# Side-chain swaps in a minibinder against an aminomethyltransferase folate-binding protein

The target is the aminomethyltransferase folate-binding domain-containing protein from Rhodobacterales.

Target sequence: MADPLILSAQNALPQGEAARLAGTAITVLPMARLTSLMAGRQVGDLAEALQRVYGLALPESGRSARNGTAEIKWFGHRHYLLIGADPAPLAQLAAMTDQSDAWATVLIEGPKARDVLARLCPLDLRAARFVPGATARSEIRHMMASVTRVSEDGFRLMVFRSMGQTLLSELRATLTMVAARPSA

Starting binder sequence: SAAYSIPVTVSDPDSLVVRVDDPRVRVSRVRVERGRLYFDLEGLEPYKVYRLRLEAGGQSVTAYAASY

The predicted pose of the binder on its target:
């Protein structure tokens, strides 16, 4: 029998650019390796290993750290998300859960990105308080979300996989509304 | 390099090959363990979506990956 190749990690959303309007783009980011790390009594050893193995500092609350394609971000009390890296070197230093299939991830980037998010999210996204590398667990509408500022006007948004289509619909609708308004 | 994992079903895991539609990207550490394909990609640009081809036994599936 021919050997079927099944890709059950089929992306929760269509790939690529989902919308572009008024210089602002909504882009689906498909797969990346995501590992939840729950820190315990060995948090000092975890921090040391992160630096030694990945060149990453263990981030303070509300921050992320990045080195090349590897990132670690604060994800809640004693909870971190390792992104784009093999977690095996950390196995004895934190409780680990593979979450690569748990999230739908979207990038919104451009001059209207903050205006869109301001209508959907209670976070204070003003540049002085939420600088690049800042991250927070919040809500987008009523969807639990992780929001990370990744560039001057870019935001990476993560919601549970089952909510991905809803997130995309809300972002598209809100961008359309924001883009139709006259500039102040 | 960036690490990836994807659920997969394949009769002959050793025949599985990962190809990327960007000649500057290198694939390494390809293996199948407990129903998951693992591999690394080198040479990625941030926030770029890469088209992959997963090939085994004359069959091919397209997948997408991103550097976050």
């Amino acid at each position: 029998m021919a050997d079927p190749l099944i890709l059950s990690a089929q992306n929760a959303l269509p790939q690529g650019e989902a919308a572009r309007l008024a210089g602002t783009a909504i882009t689906v980011l498909p797969m990346a390796r995501l590992t939840s790390l729950m820190a315990g009594r060995q948090v000092g050893d975890l921090a040391e290993a992160l630096q030694r193995v990945y060149g990453l500092a263990l981030p303070e609350s509300g921050r992320s750290a990045r080195n090349g394609t590897a990132e670690i971000k604060w994800f809640g009390h004693r909870h971190y998300l390792l992104i784009g890296a093999d977690p095996a070197p950390l196995a004895q230093l934190a409780a680990m859960t593979d979450q690569s299939d748990a999230w739908a991830t979207v990038l919104i980037e451009g001059p209207k990105a903050r205006d869109v998010l301001a209508r959907l999210c209670p976070l204070d996204l003003r540049a002085a308080r939420f600088v690049p590398g800042a991250t927070a667990r919040s809500e987008i509408r009523h969807m639990m979300a992780s929001v990370t500022r990744v560039s001057e006007d870019g935001f990476r948004l993560m919601v549970f996989r089952s909510m991905g289509q809803t997130l995309l619909s809300e972002l598209r609708a809100t961008l359309t509304m924001v883009a139709a308004r006259p500039s102040a | 390099s960036a690490a990836y994992s994807i659920p997969v079903t394949v009769s002959d895991p050793d025949s599985l090959v990962v190809r990327v539609d960007d000649p500057r990207v290198r694939v390494s550490r390809v293996r199948v363990e407990r129903g998951r394909l693992y591999f690394d990609l080198e040479g990625l640009e941030p926030y770029k979506v890469y088209r992959l081809r997963l090939e085994a036994g004359g069959q091919s599936v397209t997948a997408y990956a991103a550097s976050y």

All structures and binding changes here come from computer prediction, with nothing measured in the lab.

## S to I at position 5 and L to Y at position 44

Do these two swaps reduce the binder's affinity for the target?

Prediction: Yes, they reduce it sharply. In the parent, meaning the best design so far, binder S5 lightly brushes target M31, R33, D98 and S100, while binder L44 sits in a loop with no lasting target contact. The mutant cannot be placed reliably on the target. Both new side chains are larger, so crowding is possible, but their effects cannot be separated. The starting design remains the parent.

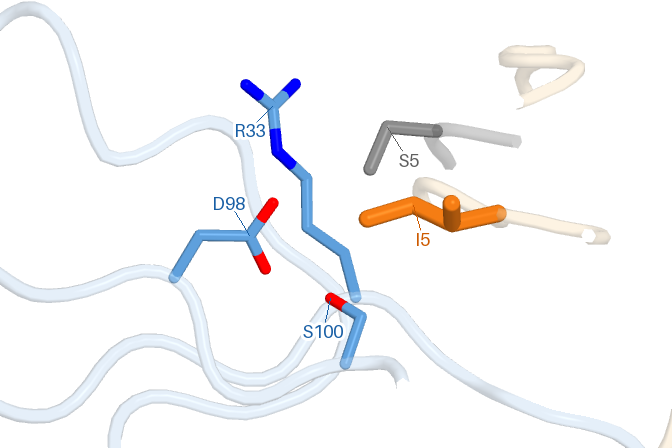
S to I at position 5 with target R33, D98 and S100, showing the old side chain in gray, the new one in orange and target residues in blue. These views use one predicted model apiece and draw its polar contacts as dashes; the discussion ignores those that don't recur across predictions.

## R to F at position 36

Should the mutant with F at position 36 bind the target worse than the parent?

Prediction: Yes, far worse. Binder R36, on strand 5, forms salt bridges with target D98 and D101. Phenylalanine offers these acidic residues neither a positive charge nor a side-chain hydrogen bond, which probably explains why no dependable complex emerges. R36 stays.

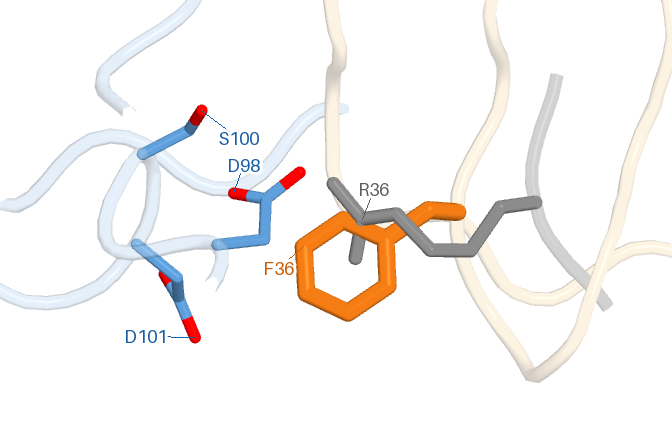
R to F at position 36, with target D98, S100 and D101.

## A to F at position 3 and Y to F at position 68

How do these two phenylalanines alter the interaction between binder and target?

Prediction: The interaction is greatly diminished. Binder A3, on strand 1, makes backbone hydrogen bonds with target R33 and G84 and rests against R33, A85 and D86. Binder Y68, the last residue, nestles among target L29, A32, I83, T105 and R156 and hydrogen-bonds to T105. The mutant's binding position is uncertain. Added bulk at position 3, the missing hydroxyl at 68, or both could be responsible, and neither swap is kept.

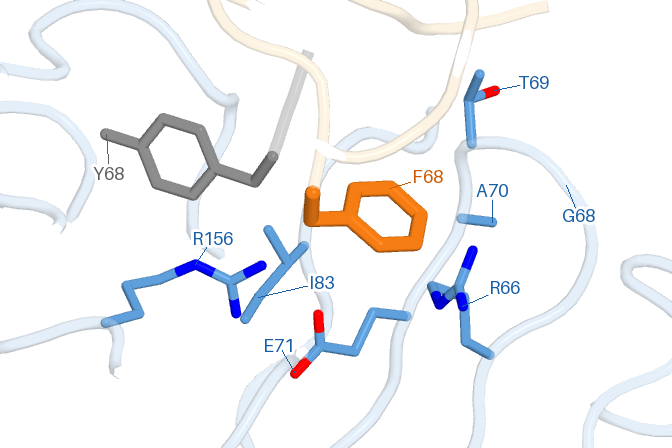
Y to F at position 68, with target residues including R66, I83 and R156.

## P to E at position 46 and Y to H at position 64

Does this pair of swaps lower the binder's affinity?

Prediction: Yes, by a wide margin. Binder Y64, on strand 7, lies against target Q15 and P30, whereas the binder's loop residue P46 makes no consistent contact. No convincing bound structure is found for the mutant. Histidine may cover the target's proline less well than tyrosine, and losing the binder's own proline may loosen its loop. The parent is unchanged.

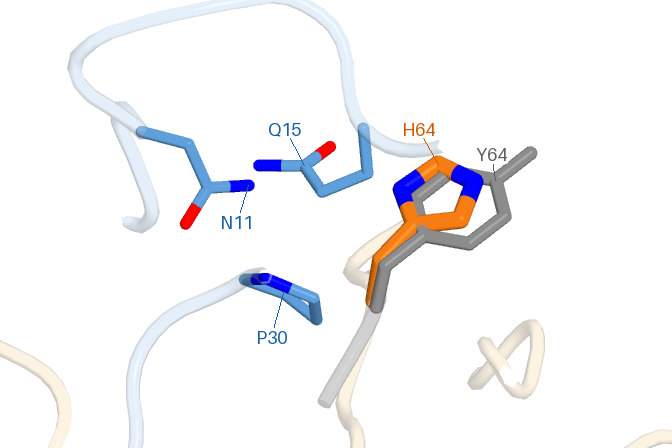
Y to H at position 64, with target N11, Q15 and P30.

## Y to F at position 4 and Y to R at position 68

Should a mutant with both tyrosines replaced bind worse than the parent?

Prediction: Yes, much worse. Binder Y4, on strand 1, leans on target M31 and A32, and binder Y68 occupies the site lined by target L29, I83 and R156. The mutant has no trustworthy placement. Phenylalanine preserves the ring at position 4, while arginine would bring a positive charge near target R156. The latter is the harsher change chemically, though this pair cannot assign the blame. Both swaps are dropped.

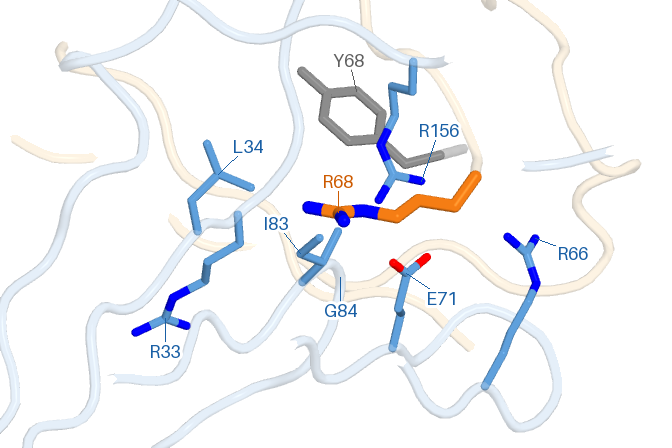
Y to R at position 68, overlaid on the parent's pose, with target residues including L34, R66, I83 and R156.

## L to V at position 44

How does valine at position 44 change the interaction with the target?

Prediction: The interaction is enhanced. Binder L44 has no lasting contact, and V44 only grazes target T69. So faint a touch hardly explains the gain; the smaller side chain may instead let the binder's loop settle differently. V44 is carried forward in the new parent.

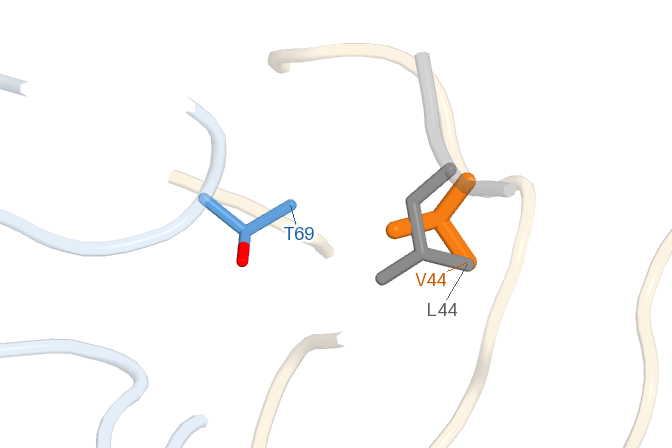
L to V at position 44, with target T69.

## A to M at position 3

Does methionine at position 3 reduce affinity for the target?

Prediction: Yes, severely. Binder A3 lies close enough to pair its backbone with target R33 and G84, and it also meets A85 and D86. With methionine, no reliable complex appears. A long side chain probably cannot fit where the backbones approach so closely, which would also fit the earlier loss involving phenylalanine here. A3 is retained.

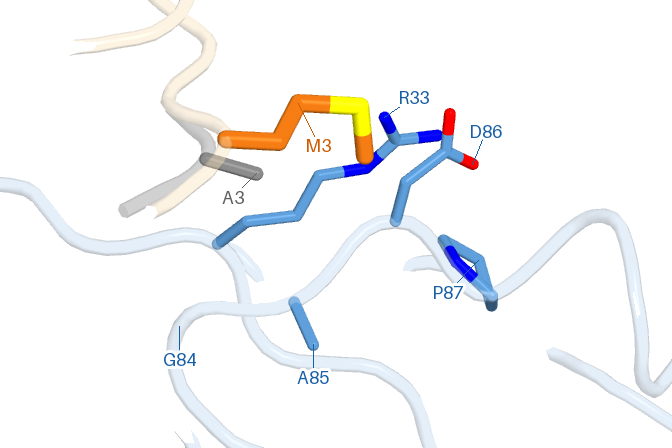
A to M at position 3, overlaid on the parent's pose, with target R33, G84, A85, D86 and P87.

## S to D at position 5 and A to S at position 63

In choosing which designs to keep, should we expect this mutant to bind worse than the parent?

Prediction: Yes, far worse. In the current parent, binder S5 sits against target R33 and hydrogen-bonds to D98, while binder A63, on strand 7, has no regular partner. The mutant does not dock convincingly. Aspartate would put a negative charge beside target D98, making repulsion a plausible cause, although serine at 63 may contribute. Neither swap is adopted.

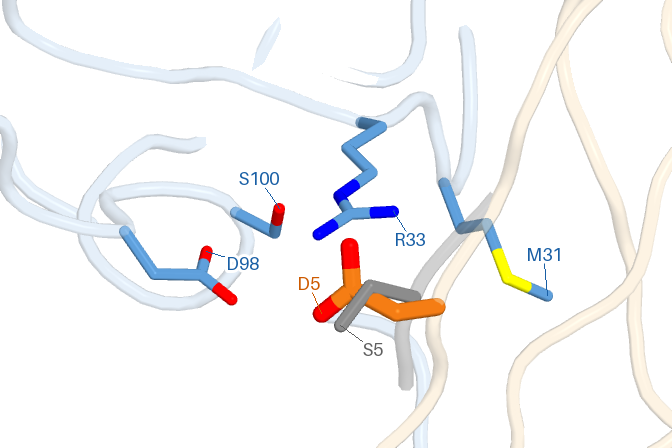
S to D at position 5, overlaid on the parent's pose, with target M31, R33, D98 and S100.

## Y to D at position 47 and Y to R at position 64

What do these two charged residues do to the interaction?

Prediction: They weaken it greatly. Binder Y47, on strand 6, covers target L29, L107 and V150 and hydrogen-bonds to R156, while binder Y64 covers target Q15 and P30. The mutant's position on the target is unresolved. Charged groups are costly to bury against largely nonpolar surfaces, so either swap could account for the loss. Both tyrosines stay.

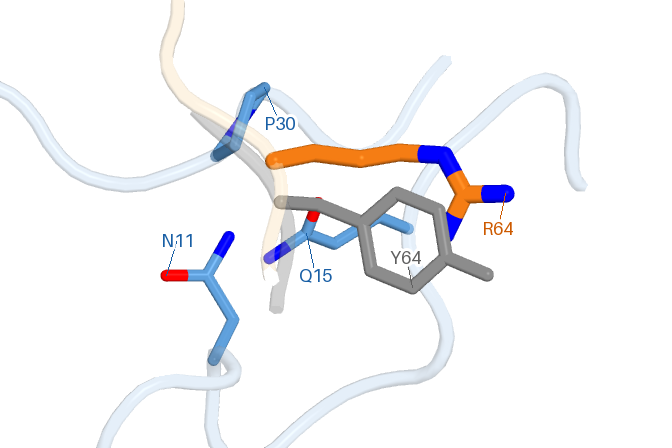
Y to R at position 64, with target N11, Q15 and P30.

## Y to R at position 68

Does arginine at position 68 reduce affinity on its own?

Prediction: Yes, drastically. Besides filling the site around target L29, A32 and I83, binder Y68 hydrogen-bonds to target T105, to the backbone of P30 and, through its own backbone, to R66. Arginine alone is enough to leave the complex poorly defined. The site probably favors a neutral ring over a flexible cation, especially with target R156 alongside. The parent keeps Y68.

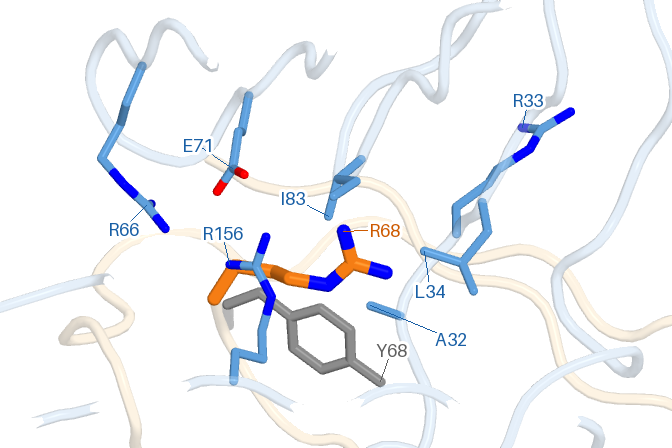
Y to R at position 68, overlaid on the parent's pose, with target residues including A32, R66, I83 and R156.

## L to W at position 54 and V to W at position 61

Should the double tryptophan mutant bind less well than the parent?

Prediction: Yes, much less well. Binder L54, on strand 6, touches target L7, and binder V61, on strand 7, touches target L5 and L7. No clear binding arrangement emerges after the swaps. Tryptophan is also hydrophobic, so size is the likelier problem: one or both rings may take up room needed by the target's N-terminal stretch. The mutant is set aside.

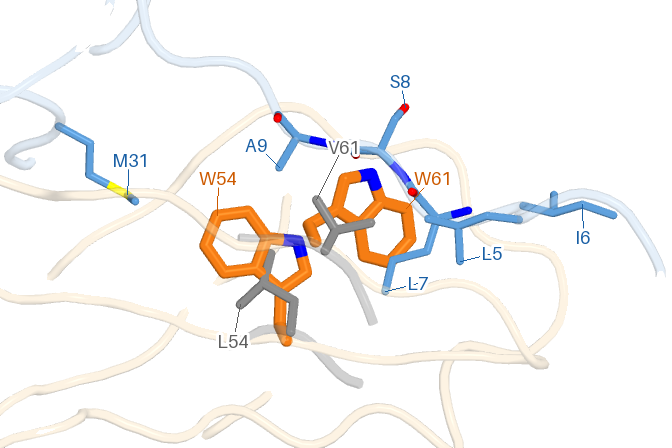
L to W at position 54 and V to W at position 61, overlaid on the parent's pose, with target L5 through A9 and M31.

## F to L at position 39 and A to F at position 65

How does this pair of swaps affect the interaction?

Prediction: It is strongly diminished. Binder F39, on strand 5, just reaches target M31, and binder A65, on strand 7, rests on the same methionine. The mutant cannot be positioned with confidence. A ring at 65 may be too bulky, or leucine at 39 may disturb the binder's own packing. Neither swap goes forward.

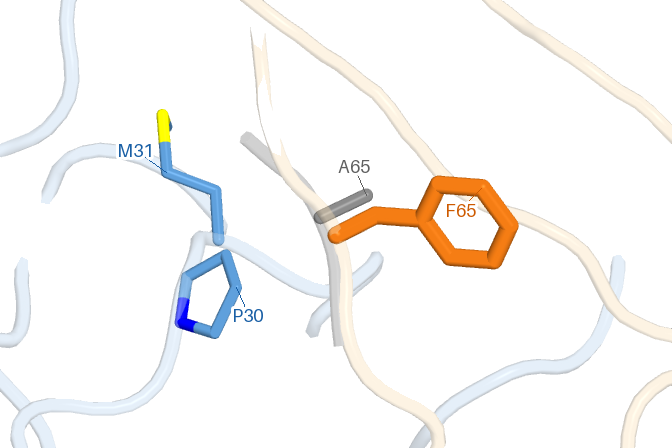
A to F at position 65, with target P30 and M31.

## Y to R at position 4 and Y to G at position 47

Do these replacements cost the binder affinity?

Prediction: Yes, a great deal. Binder Y4 contacts target M31 and A32, and binder Y47 contacts target L29, L107, V150 and R156. The mutant yields no dependable complex. Arginine brings charge to one nonpolar patch and glycine removes the side chain covering another, so either could be damaging. The parent stands.

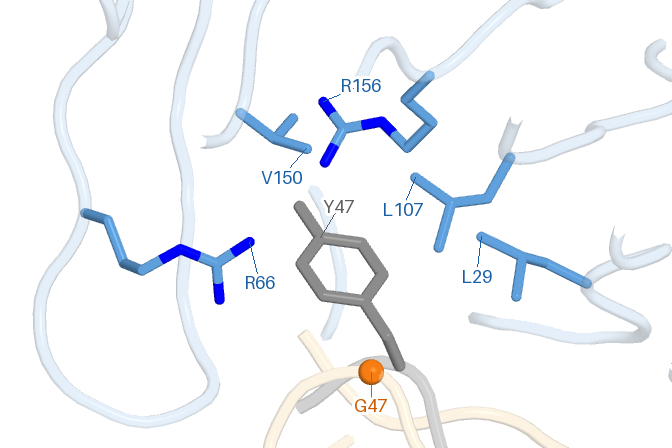
Y to G at position 47, overlaid on the parent's pose, with target L29, R66, L107, V150 and R156.

## F to Y at position 39

Should one added hydroxyl at position 39 make the mutant bind worse than the parent?

Prediction: Yes, far worse. Binder F39 skims target M31, whereas Y39 holds no consistent target contact. Elsewhere, binder S5 stops resting on target R33, and the backbone of binder A2 gains a hydrogen bond to target T69. These small shifts do not explain so large a loss; the hydroxyl may be poorly accommodated within the binder itself. F39 stays.

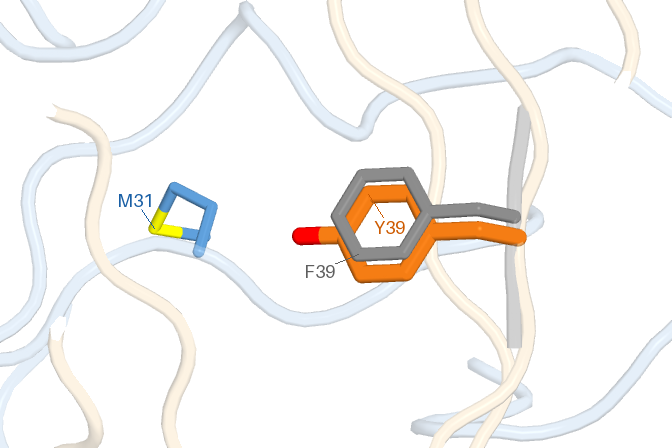
F to Y at position 39, with target M31.

## A to Q at position 56 and S to A at position 67

How do these two swaps alter the interaction with the target?

Prediction: They strengthen it. Binder A56, on strand 6, has no lasting contact, while Q56 lightly touches target D3 and L5. On strand 7, binder A67 gives up the faint contact that S67 makes with target T69. The binder's loop residues V10 and L16 now both press against target L5, and this extra hydrophobic contact may underlie the gain. Neither swap can be credited alone, and both enter the new parent alongside V44.

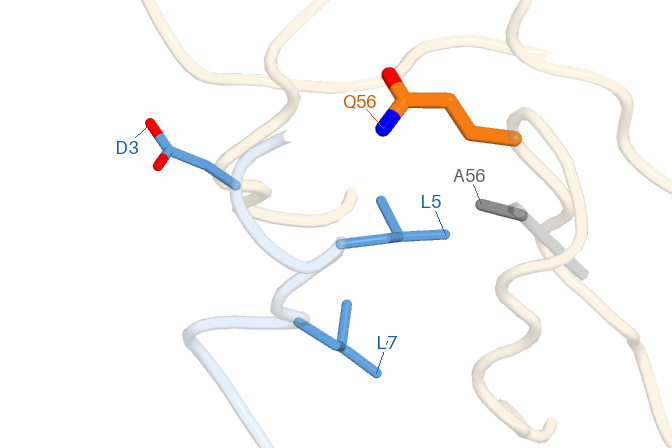
A to Q at position 56, with target D3, L5 and L7.

## R to L at position 31 and Y to W at position 68

Does this combination reduce the binder's affinity?

Prediction: No, it leaves it about as it is. Binder R31, on strand 4, forms a salt bridge with target D86 but also lies near the like charge of target R33; leucine loses both the attraction and the repulsion. Binder W68 keeps the tyrosine's packing partners and backbone hydrogen bonds and adds target L34 and M158, but loses the hydrogen bond to T105. Gains and losses may cancel within or between the two positions. With no clear advantage, the mutant does not replace the parent.

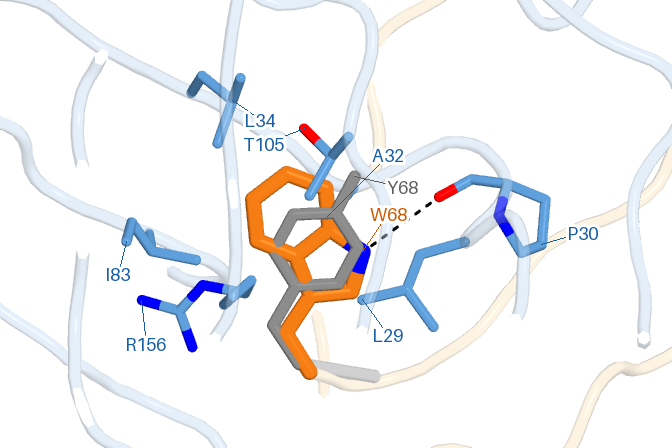
Y to W at position 68, with target L29, P30, A32, L34, I83, T105 and R156.

## V to K at position 44

Should the mutant with lysine at position 44 bind worse than the parent?

Prediction: Yes, very much so. Binder V44 only grazes target T69, yet the lysine mutant has no reliable placement. That contact is too slight to explain the result. Taken with the leucine and tyrosine versions, it suggests that this loop favors a compact, nonpolar side chain. V44 is retained.

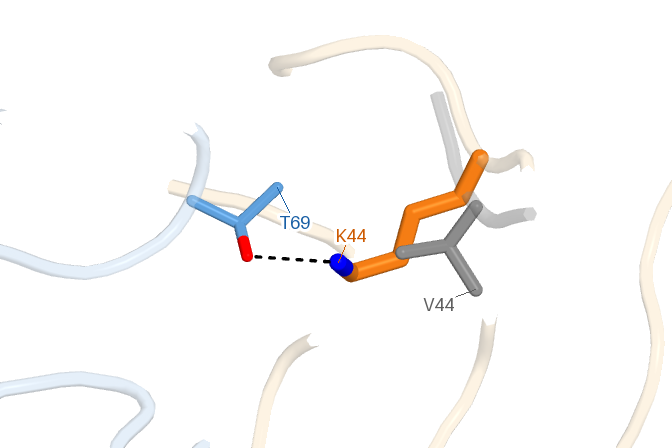
V to K at position 44, with target T69.

## A to V at position 65

What does valine at position 65 do to the interaction?

Prediction: It enhances it. In this parent, binder A65 lightly touches target P30 and M31, and V65 extends that touch to Q10. Meanwhile, binder A3 loses its backbone hydrogen bond and packing with target R33, and binder I6 no longer rests on target M31, so the contacts do not clearly explain the gain. Valine may fill a gap too small for the phenylalanine tried earlier in a double swap. V65 is carried forward.

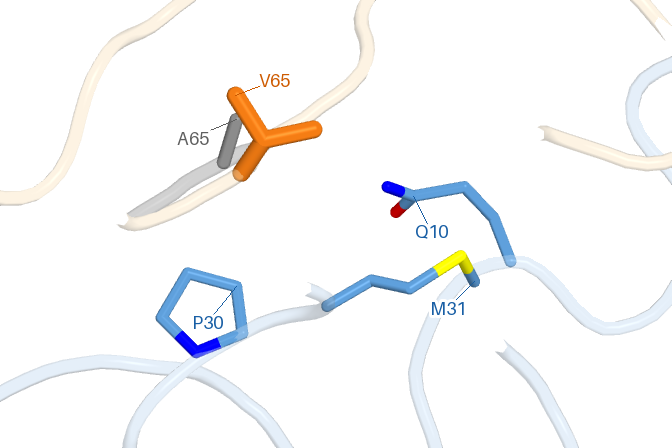
A to V at position 65, with target Q10, P30 and M31.

## Which design comes out best?

The best design combines L to V at position 44, A to Q at position 56, A to V at position 65 and S to A at position 67. It is predicted to bind far better than the starting design, with a confidently modelled interface.

Final binder sequence: SAAYSIPVTVSDPDSLVVRVDDPRVRVSRVRVERGRLYFDLEGVEPYKVYRLRLEQGGQSVTAYVAAY

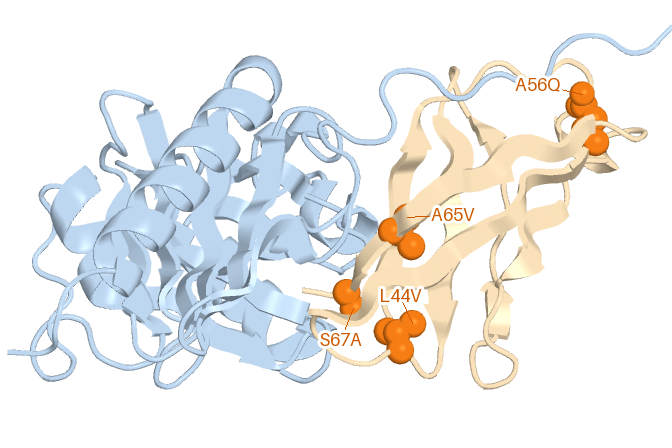
The whole final complex, with the target in pale blue, the binder in pale orange and side chains that differ from the start as orange spheres.

## What does this target want from a binder?

The predictions favor aromatic side chains over the target's nonpolar patches. Binder position 68 suits tyrosine in the site around target L29, A32 and I83, and tryptophan appears tolerated alongside leucine at 31. Binder Y4, Y47 and Y64 cover target A32, L107 and P30 respectively, though the evidence for each comes only from double swaps.

Facing target D98 and D101, the predictions favor arginine at binder position 36 and, less certainly, serine at 5. Along target L5 and L7, they favor the binder's medium-sized aliphatic residues V10, L16, L54 and V61. Binder A3, P7, T9 and A66 pair backbone to backbone with the target, and position 3 appears to need a small side chain. Residues with little direct contact matter too: phenylalanine is favored at binder position 39, and valine at 44 and 65.

The single swaps argue against bulk at binder position 3, loss of the positive charge at 36, a hydroxyl at 39, and positive charge at 44 or 68. More tentatively, the double swaps argue against an acid at 5, charges at 4, 47 or 64, and large rings at 54, 61 or 65.